# Designing a nanobody against TsaE

The target is the bacterial tRNA threonylcarbamoyladenosine biosynthesis protein TsaE: MRYRLRKRTESPQETQKFGEELAPGLGPGTVVAFFGELGSGKTCLIQGICRGLGVVEPVTSPAFVIINEYQGRLPVYHFDLYRIKSLFELYELGCEEYFYGSGVCLIEWAEKAGDLLPEDSLRVSLRRLAENVREIAVNGNVDIGPYTA

The starting nanobody, numbered sequentially along its chain, is: DVQLVESGGGLVQPGGSLRLSCAASGFTISSYNMSWFRQAPGKEREFIGAILRIGGETYYAVSEKGRFTISRDNSKNTLYLQMNSLRPEDTAVYYCAATVNLNRLGSTRIYDYWGQGTLVTVSS

All structures and binding changes here are computed predictions, not measurements.

## Trial 1: V100S and L102H

On this prediction, V100S with L102H in CDR3 would make binding far weaker. Originally, V100 rests against target P24, while L102 nestles among target L22, G25 and L122 and hydrogen-bonds through its backbone to target Y3 and G25. The variant cannot be placed reliably. Polar side chains probably suit this greasy patch poorly, though neither substitution can be blamed alone.

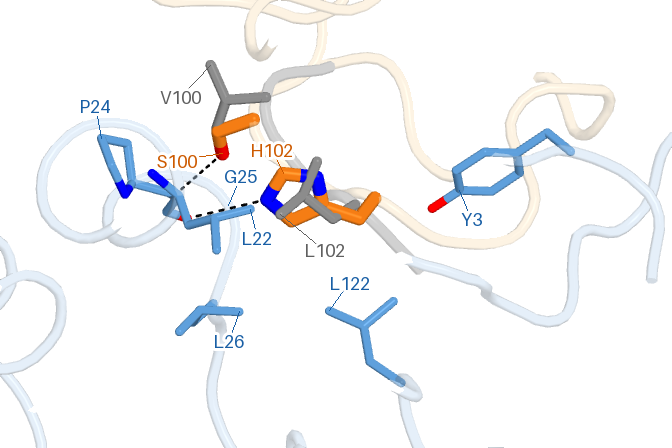
V100S and L102H near target Y3, L22, P24, G25 and L122, with old side chains gray, new ones orange and target residues blue. Throughout, dashed lines are the polar contacts of just the one model drawn; the discussion ignores those that don't recur across predictions.

## Trial 2: G106M

With G106M in CDR3, the nanobody is predicted to bind far more weakly than the starting design. The glycine's backbone hydrogen-bonds to that of V142, on a target strand. Methionine leaves no trustworthy pose, perhaps because such closely paired backbones have little room for a long side chain.

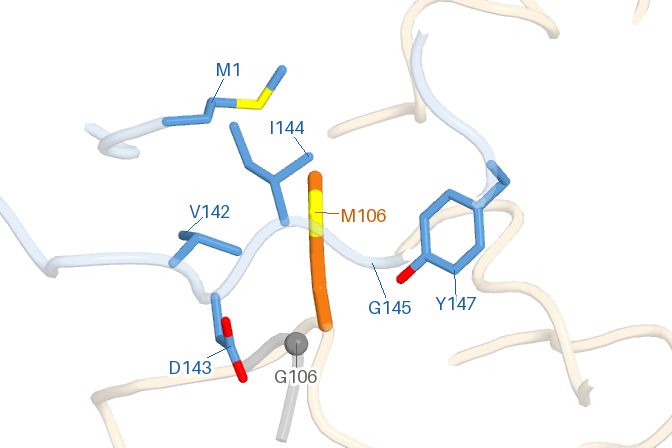
G106M beside target V142, D143 and I144.

## Trial 3: Y59V

Next comes Y59V in CDR2, and the result is a far tighter predicted binder. Tyrosine lies against target Y3 and R4 and hydrogen-bonds to the R4 backbone, whereas valine keeps only the Y3 contact. The contacts do not explain the gain. This becomes the best design so far.

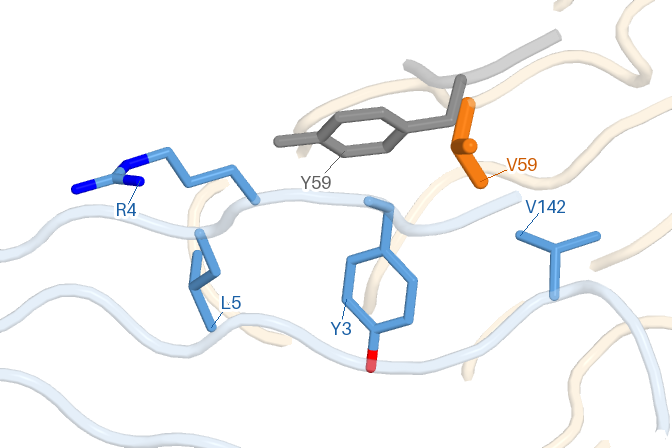
Y59V with target Y3, R4, L5 and V142.

## Trial 4: N103Y

As modelled, N103Y in CDR3 would weaken binding greatly. The asparagine fits against target L122 and N141, hydrogen-bonding to N141 itself and to the backbones of target D120 and N141. With tyrosine, the pose becomes uncertain. A bulky ring presumably cannot reproduce the bonding of a compact amide.

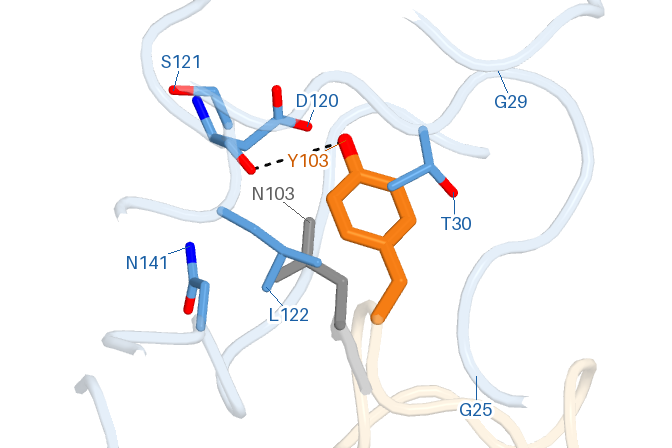
N103Y among target D120, L122 and N141.

## Trial 5: R53K and S107R

Combining R53K in CDR2 with S107R in CDR3 gives much weaker computed binding than the best design so far. Arginine 53 hydrogen-bonds to the backbone of target E21, but lysine only grazes target E21 and P24, and binder I54 loses contact with target L22. The new R107 settles against target I144, which serine merely brushed. The loosened hold on the target helix is a plausible cause, but the substitutions are not separated.

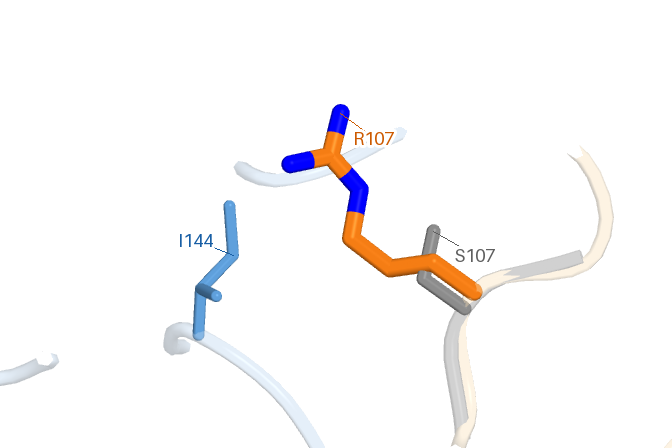
S107R next to target I144.

## Trial 6: L102R

The substitution here is L102R, and it yields a far looser predicted binder. No dependable pose emerges. Leucine sits between target L22 and L122, so the likely difficulty is fitting a long, charged side chain into a confined hydrophobic site.

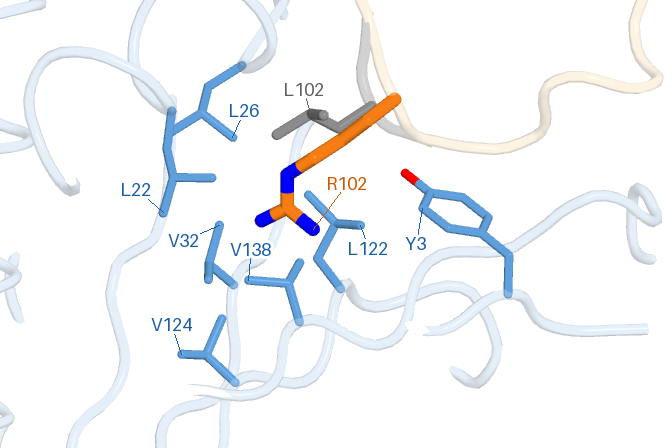
L102R laid onto the earlier design's pose, near target Y3, L22 and L122.

## Trial 7: R53Y and V100K

By this calculation, R53Y with V100K would make binding stronger. Tyrosine keeps arginine's hydrogen bond to the target E21 backbone, adds bonds to the backbones of target L22 and G25, and leans on G25. Lysine touches target P24 as valine did. Elsewhere, binder N101 gains a hydrogen bond to the target G27 backbone, while binder L102 loses its packing with target L22 and L122. Fuller bonding to the helix may drive the gain, although this trial alone cannot assign credit. Both substitutions are carried forward.

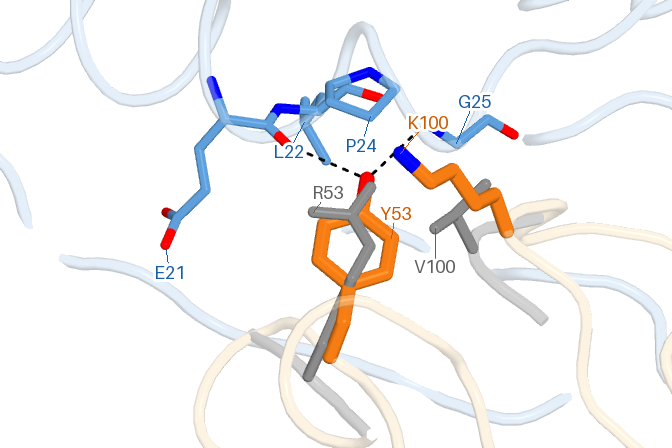
R53Y and V100K with target E21, L22, P24 and G25.

## Trial 8: R104G

With R104G in CDR3, the nanobody is expected to bind about as strongly as the best design so far. Glycine gives up arginine's packing and salt bridge with target D120, keeps the backbone bond to target N141, and adds another to target I144. Binder N101 also loses its bond to target G27. The salt bridge seems either dispensable or offset by the new bond. R104 stays.

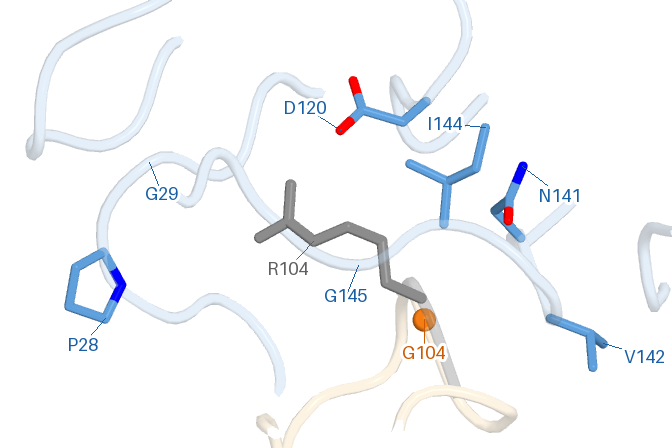
R104G near target D120, N141 and I144.

## Trial 9: L105Q

This time the substitution is L105Q in CDR3, and the modelled binder is looser. Leucine lies against target Y3 and V142. Glutamine loses that packing, and its backbone bond shifts from target N141 to V142. Binder N101 again lets go of target G27. A polar amide is probably a poor partner for this nonpolar surface.

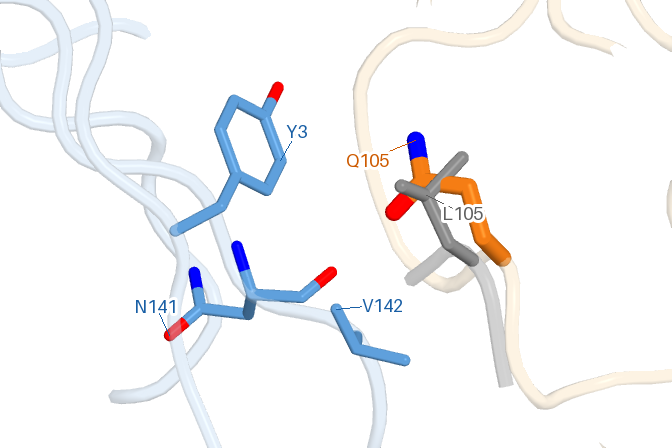
L105Q beside target Y3, N141 and V142.

## Trial 10: R109L

On this prediction, R109L in CDR3 would leave binding about the same. Arginine only skims target A149 and leucine finds no lasting contact, so the position appears peripheral. The substitution is not kept.

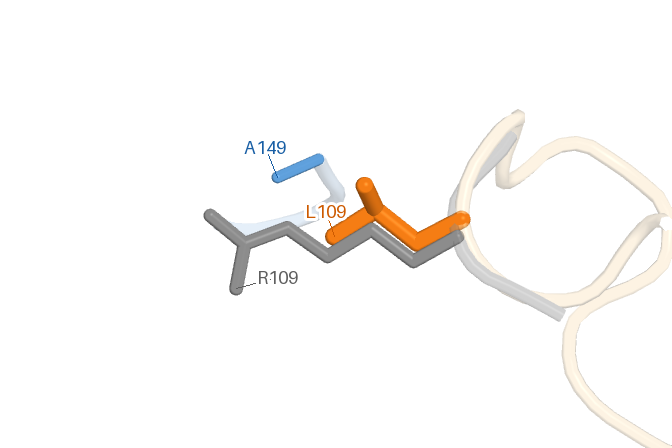
R109L with target A149.

## Trial 11: K100V

The reversion K100V gives computed binding on a par with the best design so far. Lysine rests on target P24, while valine just brushes target P24 and G25, and the bond from binder N101 to target G27 disappears. Neither lysine nor that bond seems to matter much, which points to R53Y as the source of the gain in trial 7. K100 remains.

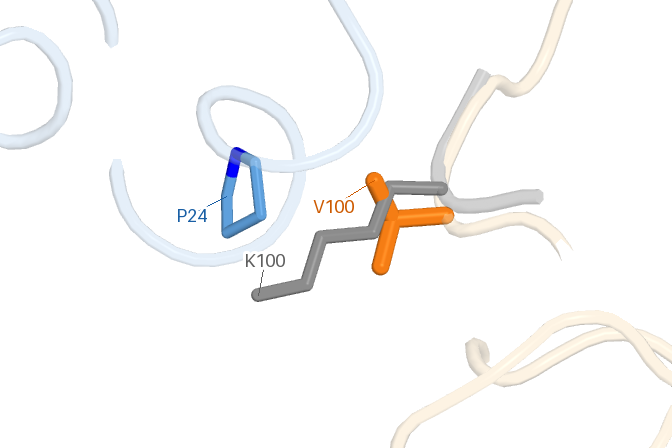
K100V next to target P24.

## Trial 12: L102F

Now L102F is tested, and it produces a far looser predicted binder. Phenylalanine preserves leucine's backbone bonds to target Y3 and G25 and its contact with G25, and also reaches target L5, L22 and L122. These contacts do not account for the loss, though the rigid ring may crowd a site better sized for leucine.

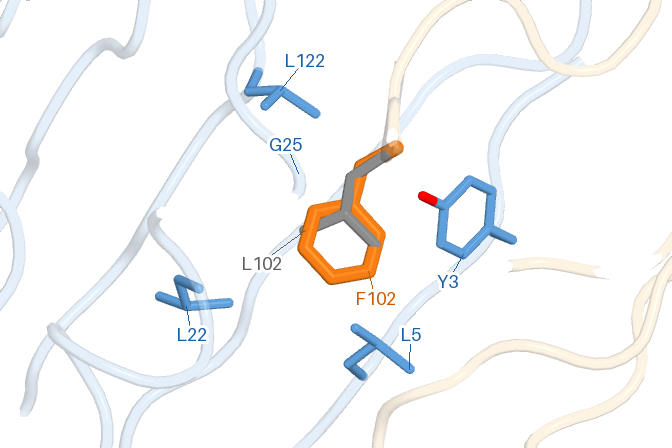
L102F among target Y3, L5, L22, G25 and L122.

## Trial 13: Y53S

As modelled, Y53S would make binding weaker. Tyrosine's hydrogen bonds to the backbones of target E21, L22 and G25 vanish, and serine makes no persistent contact. Binder V59 and L102 pick up target V142 and L22, respectively, without making up the difference. Serine has a hydroxyl too, but is probably too short to bring it to the helix.

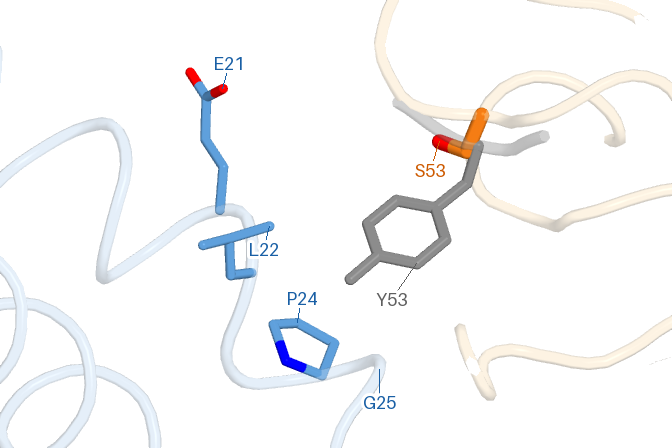
Y53S with target E21, L22, P24 and G25.

## Trial 14: L52M

With L52M in CDR2, predicted binding roughly matches the best design so far. Methionine covers target Y3 and L5 as leucine does, and binder L102 regains contact with target L122. This strand surface seems to accept either medium-sized hydrophobic side chain. L52 is retained.

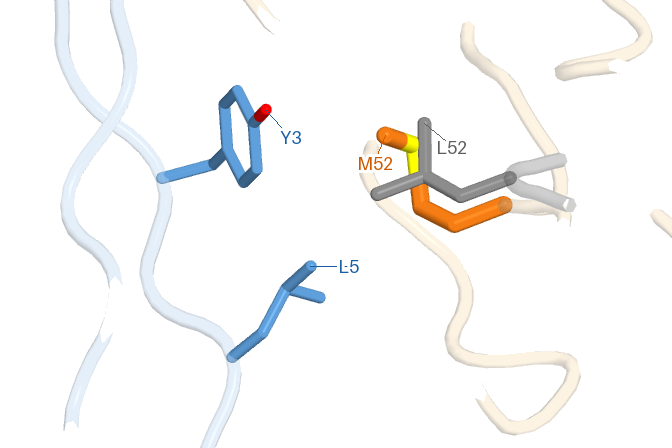
L52M beside target Y3 and L5.

## Trial 15: G106S

Here the substitution is G106S, and the computed binder is about as tight as the best design so far. Serine keeps glycine's backbone bond to target V142, presses against that residue, and adds hydrogen bonds to its backbone and to target D143. Binder L105 gains a backbone bond to target V142, while binder N101 loses its bond to target G27. A small side chain apparently fits where methionine did not, but brings no net benefit, so G106 stays.

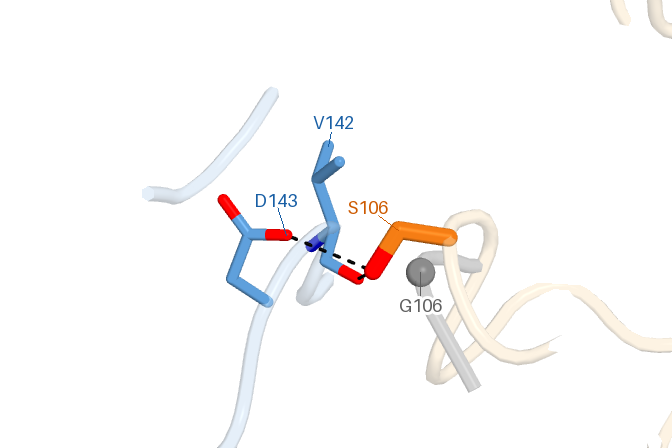
G106S near target V142 and D143.

## Trial 16: G55L

By this calculation, G55L in CDR2 would strengthen binding. Glycine has no stable contact, whereas leucine reaches target K7 on a strand and F18 on the helix, and binder I54 now meets F18 too. The gain plausibly comes from covering the aromatic ring and the aliphatic stem of the lysine. G55L is carried forward.

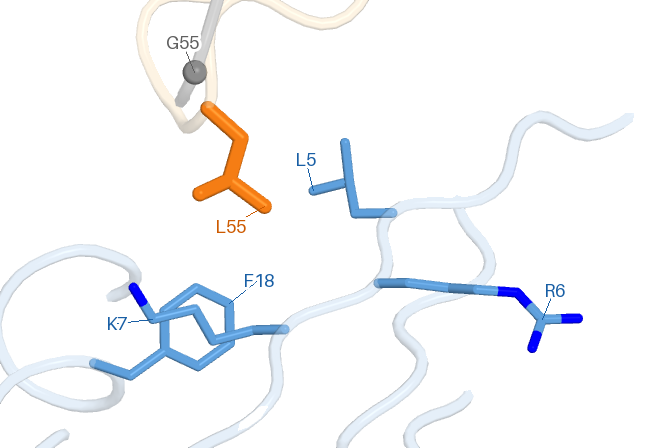
G55L with target L5, R6, K7 and F18.

## Trial 17: Y53D and L102E

With Y53D and L102E together, the nanobody is predicted to bind far more weakly than the best design so far. Beforehand, Y53 bonds to the target helix backbone, and L102 sits against target G25 with backbone bonds to target Y3 and G25. The variant has no reliable pose. Carboxylates should suit neither backbone carbonyls nor a hydrophobic site, but their separate effects are unknown.

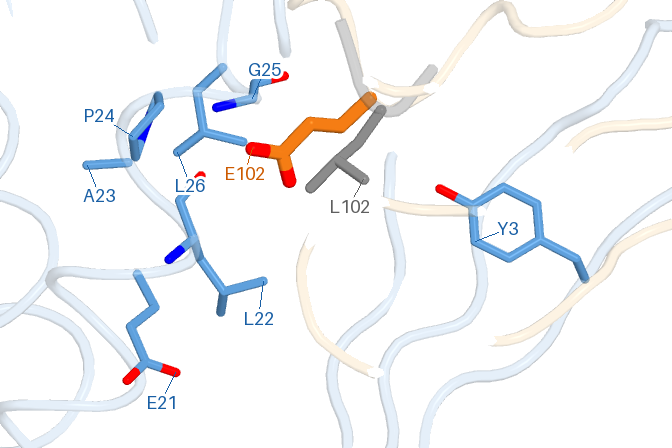
L102E laid onto the earlier design's pose, near target Y3, E21, L22 and G25.

## The final design

The best design overall comes from trial 16. It carries R53Y, G55L, Y59V and V100K, has a confidently modelled interface, and is predicted to bind far more strongly than the start.

Its sequence is: DVQLVESGGGLVQPGGSLRLSCAASGFTISSYNMSWFRQAPGKEREFIGAILYILGETVYAVSEKGRFTISRDNSKNTLYLQMNSLRPEDTAVYYCAATKNLNRLGSTRIYDYWGQGTLVTVSS

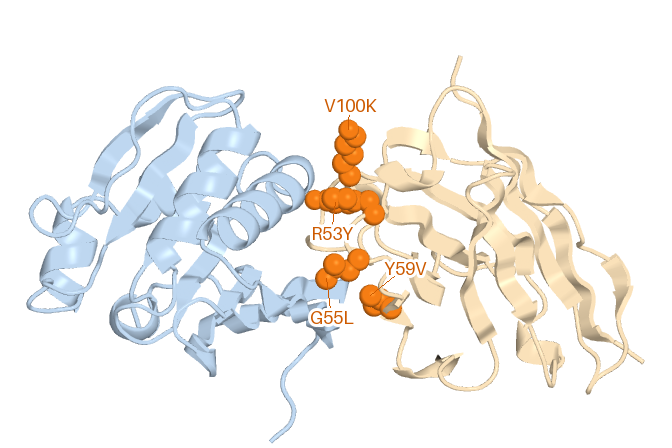
The final complex, with the target pale blue, the binder pale orange and side chains that differ from the start as orange spheres.

## What TsaE wants from a binder

The predictions favor preserving CDR3 positions 102 to 106, whose backbone bonds to target Y3, G25, N141 and V142. They prefer leucine at 102, asparagine at 103 for its hydrogen bonds, a hydrophobic residue such as leucine at 105, and glycine or serine at 106.

In CDR2, they favor tyrosine at 53 to reach the target helix backbone, leucine at 55 against target K7 and F18, leucine or methionine at 52, and valine over tyrosine at 59. Binder positions 100, 104 and 109 tolerate the single substitutions tried.

They disfavor arginine or phenylalanine at 102, bulk at 103 or 106, a polar amide at 105, and a short side chain at 53. Extra contacts alone do not guarantee stronger predicted binding.